Side-chain replacements in a minibinder for a DUF3304 protein

The target is a DUF3304 domain-containing protein from Pseudoduganella.

Target sequence: MMAHCLSACAIAESAQLNTYNASIGIVNHTNRYIYATRVGSDAGGHAARYSAGIANMCCVTLPLQWHSGLSLMVQWDMPEGTRHIWKKKEVIVEKYGKPGSVYLHFFPNDEVRIVVTDWVGGSLKHPIQPPDEPSN

Starting binder: NLSEEDEEILEILQELLNELKIISERVYEVVERLNEKYGKSDSRYKKASKIYKKLFDIAFAILDIYEEIA

All structures and outcomes here come from a computer prediction, not from measurement, and real binding may differ.

The first mutant changes binder phenylalanine 60 to tryptophan. Phe60, in the second helix, lies against the target's strand residues Ala36, Thr37, Arg38, Gln75 and Trp86. Predicted binding is improved, and the mutant becomes the baseline, the design on which further replacements are made. Trp60 covers much the same surface, reaches target Trp76 and forms a hydrogen bond to the backbone of Thr37, while binder Tyr66 meets target Trp86. The gain probably comes from the larger ring and its NH donor, which phenylalanine lacks.

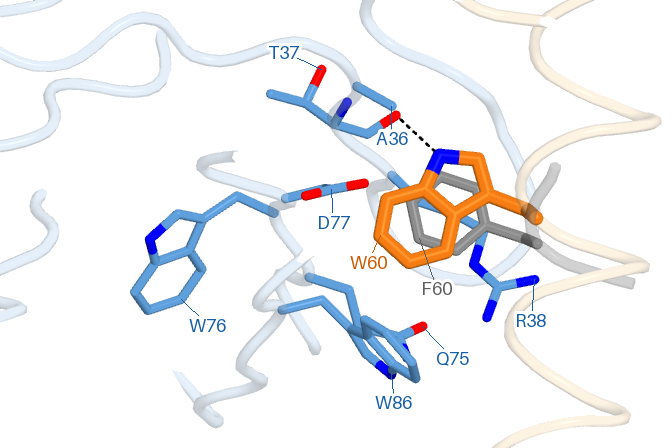
Phenylalanine 60 (gray) to tryptophan (orange), with target residues in blue, including Thr37, Arg38 and Trp76. The close-ups each come from a single predicted structure, whose polar contacts are dashed; some don't hold up in repeat predictions, and the text doesn't count them.

Two replacements in the same helix follow, phenylalanine 56 to leucine and leucine 63 to lysine. Phe56 touches target Tyr35, Ala36, Gly45 and His46, and Leu63 touches target Trp86. The pair is favored by the calculation and joins the baseline. Leu56 sits against Tyr35, Ala43 and Gly45, and binder Lys53 gains contact with target Cys58. Lys63 still rests on Trp86, although its charge lies near the like charge of target Arg38. The helix may settle better with a smaller residue at 56, but neither replacement can be credited alone.

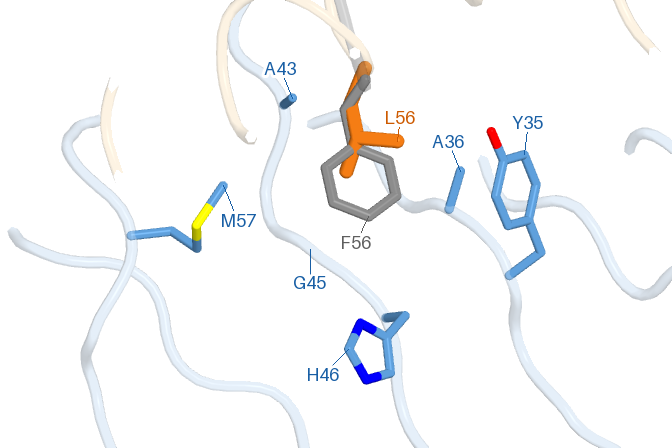
Phenylalanine 56 to leucine, with target Tyr35, Ala43, Gly45 and His46.

Binder Asp57 forms a hydrogen bond to the backbone of target Ala43. Changing aspartate 57 to serine reduces predicted binding, so the baseline stands. Serine only grazes Ala43, and binder Lys53 loses Cys58. The shorter side chain probably cannot reach the backbone to make the bond.

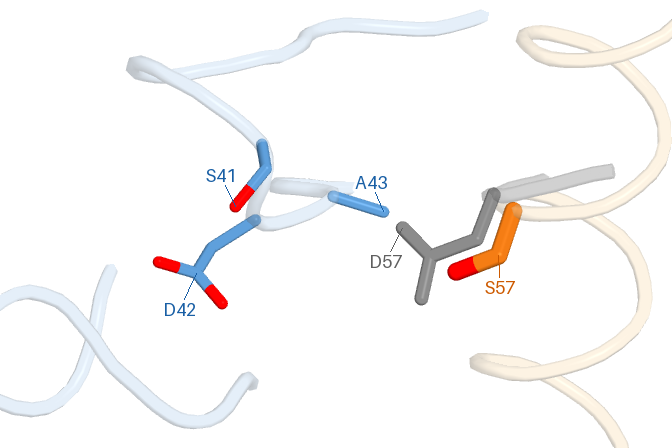
Aspartate 57 to serine, with target Ser41, Asp42 and Ala43.

The next mutant combines lysine 21 to aspartate with tyrosine 52 to leucine. Lys21, in the first helix, lies along target Tyr35 and Pro79, while Tyr52 bonds to target His46 and touches Met57. This mutant is strongly disfavored by the calculation and is dropped. The binder can no longer be placed reliably on the target. Aspartate lacks lysine's long hydrocarbon stem and leucine cannot form a side-chain hydrogen bond, so either loss could be responsible.

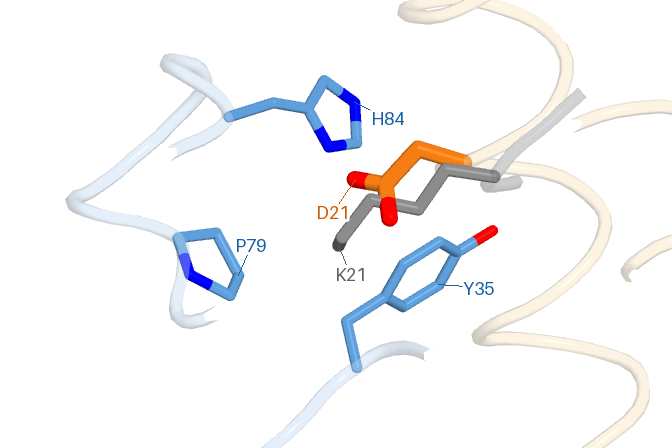
Lysine 21 to aspartate, with target Tyr35, Pro79 and His84.

Aspartate 57 to glutamine is paired with tryptophan 60 to phenylalanine. The existing residues bond to the target backbone at Ala43 and Thr37, respectively. Predicted affinity is much lower, and the baseline is unchanged. Both bonds vanish, and Phe60 does not reach target Trp76. Since the first mutant favors tryptophan, the reversal probably accounts for part of the loss, and Gln57 may add to it.

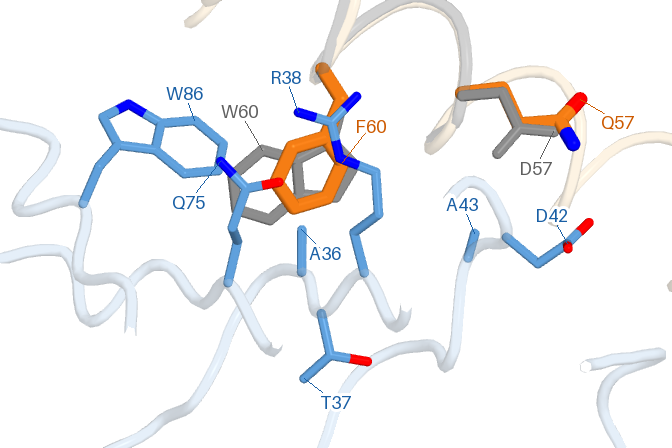
Tryptophan 60 to phenylalanine and aspartate 57 to glutamine, with target Thr37, Arg38 and Ala43.

Another mutant changes aspartate 57 to arginine, putting a long, positive side chain in place of the one that bonds to target Ala43. It comes out behind in the prediction and is discarded. Arg57 bonds instead to the backbone of target Cys58, and binder Tyr66 loses Trp86. Serine, glutamine and arginine all give up the Ala43 bond, which suggests that a short carboxylate suits this spot.

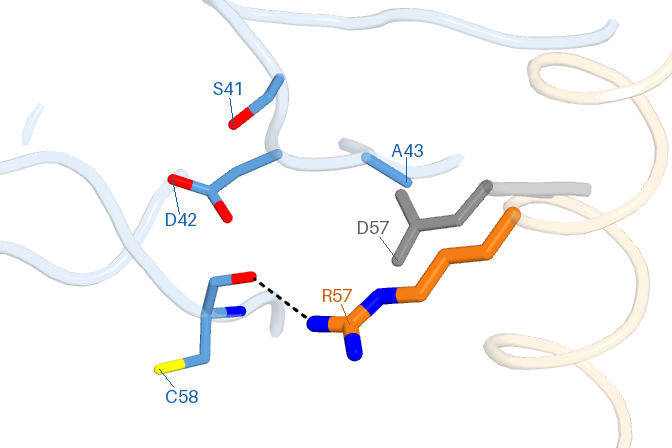
Aspartate 57 to arginine, with target Asp42, Ala43 and Cys58.

In the first helix, Asn18 forms a hydrogen bond to target His84. With asparagine 18 changed to histidine, predicted binding is essentially unchanged, and asparagine stays. His18 merely brushes target Thr82, so the lost bond seems to contribute little.

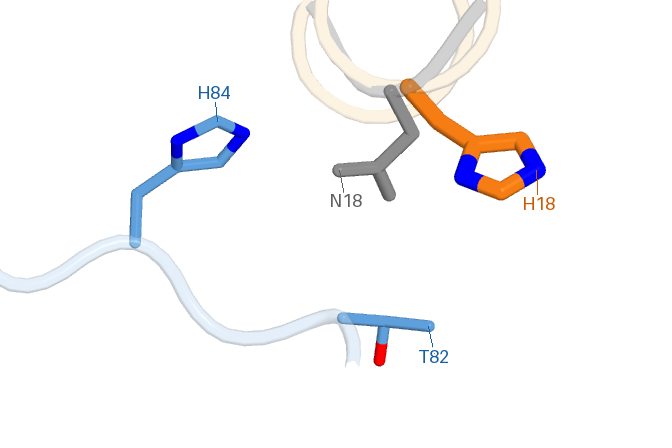
Asparagine 18 to histidine, with target Thr82 and His84.

Further along that helix, asparagine 35 is changed to aspartate. Binder Asn35 has no lasting contact with the target. The replacement is predicted to be helpful and enters the baseline. Asp35 makes no lasting contact either, and binder Glu25 loses its contact with target Tyr35. The contacts do not explain the gain.

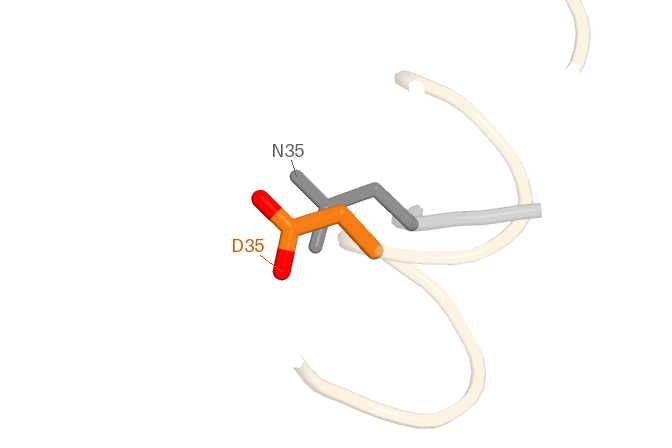
Asparagine 35 to aspartate, with no target residue near enough to be drawn.

Binder Leu17 rests against target His84 and Trp86. Changing leucine 17 to tyrosine lowers predicted affinity, and leucine is retained. Tyr17 keeps both neighbors, adds target Tyr35 and forms hydrogen bonds to Asp77 and Trp86, but binder Trp60 loses its contact with Trp86. The larger ring may disturb the fit around Trp60, so added bonds need not mean a better design.

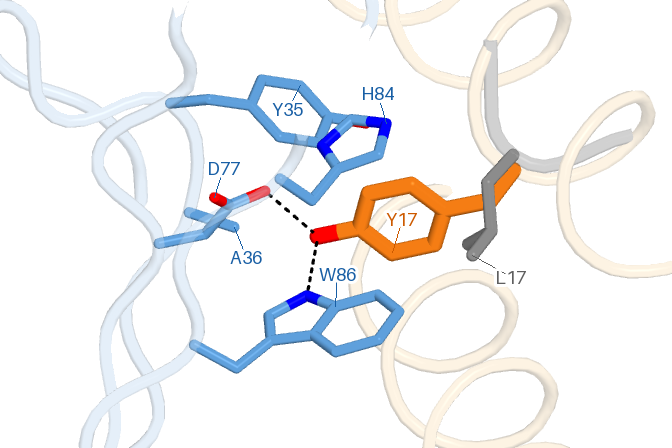
Leucine 17 to tyrosine, with target Tyr35, Asp77, His84 and Trp86.

One mutant joins lysine 21 to valine with lysine 53 to leucine. Lys21 touches target Tyr35 and Pro79, while Lys53 forms a salt bridge with target Asp42 and lies along Met57 and Cys58. Predicted binding is greatly reduced, and both lysines stay. Val21 keeps only Tyr35, and Leu53 touches Ala43 and Met57 but cannot pair with Asp42. The lost charge pair is a plausible cause, though the shorter reach at 21 may also matter.

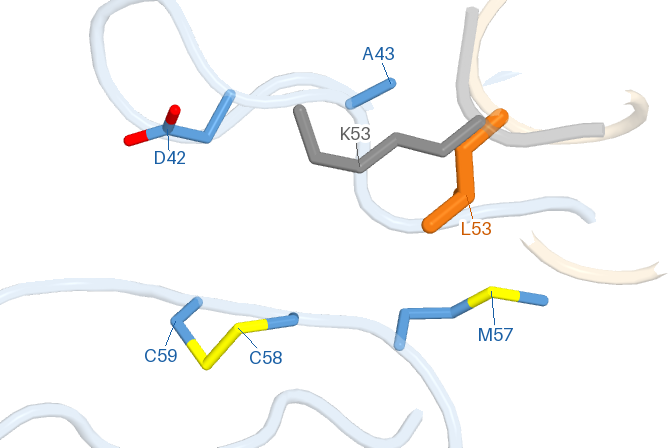
Lysine 53 to leucine, with target Asp42, Ala43, Met57 and Cys58.

Asparagine 18 to arginine is then combined with lysine 53 to alanine. Asn18 contacts target Thr82 and His84, and Lys53 supplies the bridge to Asp42. The mutant comes out far behind in the prediction and is set aside. Arg18 only skims Thr82, and Ala53 hardly reaches target Ala43 and Met57. Because histidine at 18 loses the His84 bond without penalty, Lys53 is the likelier source of the loss, although arginine is not tested alone.

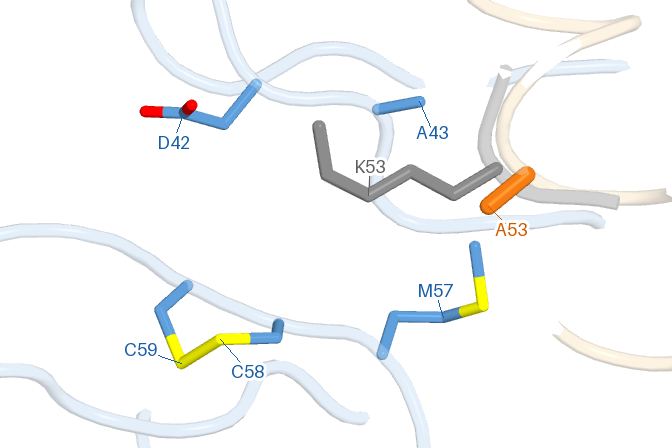
Lysine 53 to alanine, with target Asp42, Met57 and Cys58.

The following replacement is tryptophan 60 to leucine. Trp60 spans target Ala36, Thr37, Arg38, Gln75, Trp76 and Trp86. The change is predicted to be very harmful and is not kept. No dependable arrangement of the complex emerges. Leucine has neither the broad ring nor the donor for the Thr37 backbone, and this site appears to reward both.

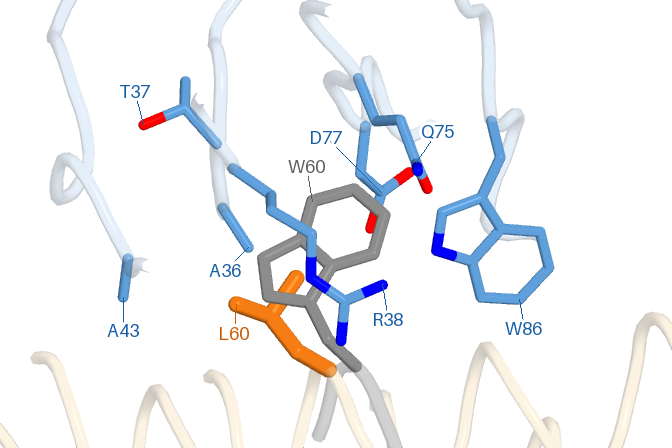
Tryptophan 60 to leucine, with target Thr37, Arg38, Gln75 and Trp86.

Lysine 63 to serine is tested together with aspartate 64 to lysine. Lys63 leans on target Trp86, and Asp64 forms a salt bridge with target Arg38. The calculation strongly disfavors the pair, which is rejected. The binder's placement becomes uncertain. Lys64 would presumably repel Arg38, and serine is probably too small to cover Trp86, but the two effects cannot be separated.

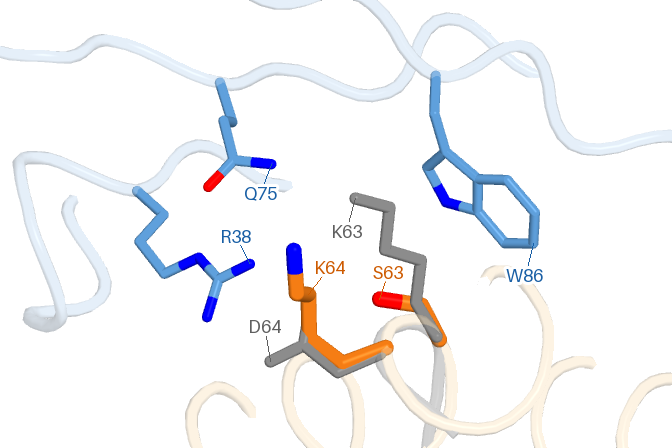
Lysine 63 to serine and aspartate 64 to lysine, overlaid on the earlier design's pose, with target Arg38, Gln75 and Trp86.

Binder Gln14 only brushes target Thr82. Changing glutamine 14 to isoleucine is predicted to be harmless but brings no clear gain, so the baseline stands. Ile14 makes an equally faint contact with target Trp86, as might be expected at the rim of an interface.

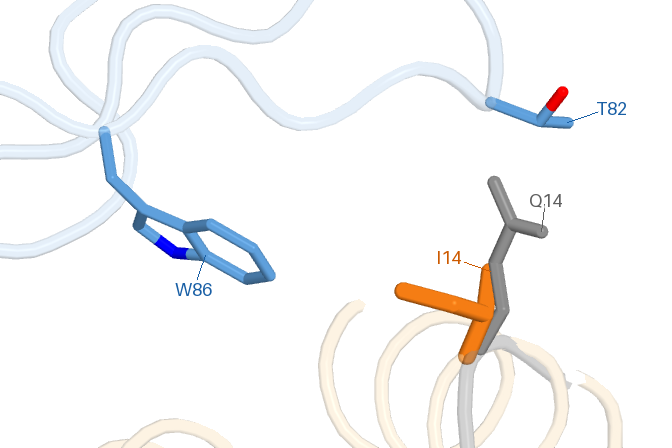
Glutamine 14 to isoleucine, with target Thr82 and Trp86.

Another mutant carries lysine 40 to glutamate and serine 49 to valine. Lys40, in the loop between the helices, touches target Ile54, while Ser49 has no persistent target contact. It comes out ahead in the prediction and becomes the baseline. Glu40 still touches Ile54, Val49 lightly meets target Asn56 and Met57, and binder Tyr45 gains a hydrogen bond to Asn56. A closer fit to this target loop may be the reason, though neither replacement is isolated.

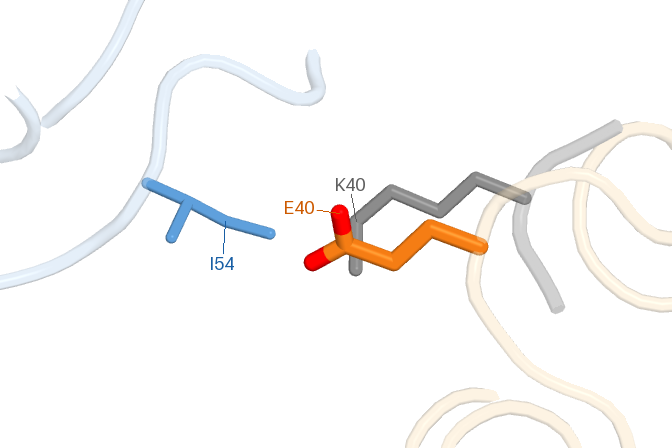
Lysine 40 to glutamate, with target Ile54.

On this baseline, leucine 17 to tyrosine is tried again, with Leu17 still against target His84 and Trp86. Predicted binding is reduced, and the replacement is dropped. Tyr17 again bonds to target Asp77 and Trp86 while binder Trp60 loses Trp86, and binder Tyr28 also loses a bond to target Asn56.

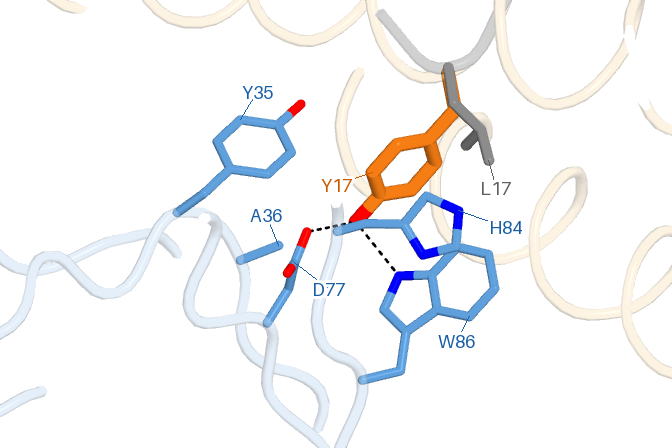
Leucine 17 to tyrosine, with target Asp77, His84 and Trp86.

Leucine 17 to tyrosine is also combined with isoleucine 22 to glutamate. Leu17 has the same neighbors, and Ile22 makes no lasting target contact. Predicted affinity is lower, so the baseline remains. Tyr17 makes the same hydrogen bonds, and Glu22 stays clear of the target. This time Trp60 keeps Trp86, so the loss of that contact cannot be the whole explanation. Tyrosine may simply be too bulky or too polar here.

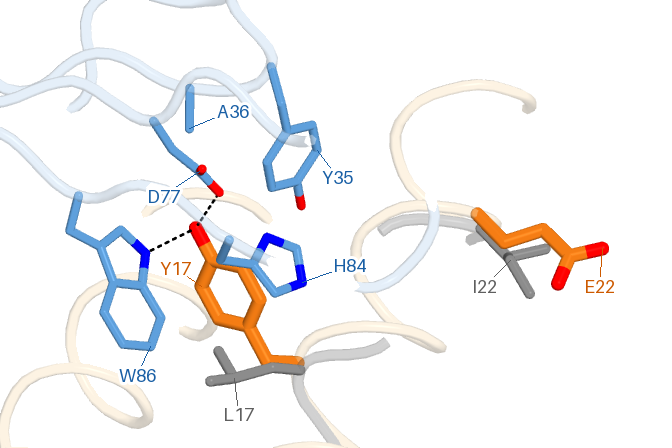
Leucine 17 to tyrosine and isoleucine 22 to glutamate, with target Tyr35, Asp77 and Trp86.

The best design carries Asp35, Glu40, Val49, Leu56, Trp60 and Lys63. It comes out far ahead of the starting binder in the prediction, and its interface is modelled with confidence.

Final binder: NLSEEDEEILEILQELLNELKIISERVYEVVERLDEKYGESDSRYKKAVKIYKKLLDIAWAIKDIYEEIA

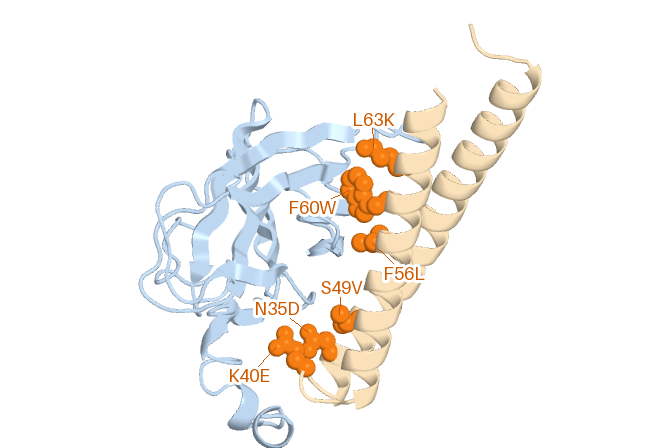
The final complex, with the target pale blue, the binder pale orange and the replaced side chains as orange spheres.

For this target, the predictions favor a second helix laid across the strands, with tryptophan at binder position 60 covering the surface around target Thr37 and Trp76 and bonding to the Thr37 backbone. They favor aspartate at 57 for the Ala43 backbone and, on the evidence of paired replacements, lysine at 53 for Asp42 and aspartate at 64 for Arg38. Leucine at 56 suits the patch at target Tyr35, Ala43 and Gly45. Long side chains at 21 and 63 and tyrosine at 52 appear worth keeping, as do the changes at 35, 40 and 49, whose benefit is less well explained.

Binder position 17 does better with leucine than with tyrosine, while 14 and 18 tolerate some change. The predictions argue against shrinking Trp60, removing or reversing the charges that pair with the target, and adding hydrogen bonds at the expense of fit.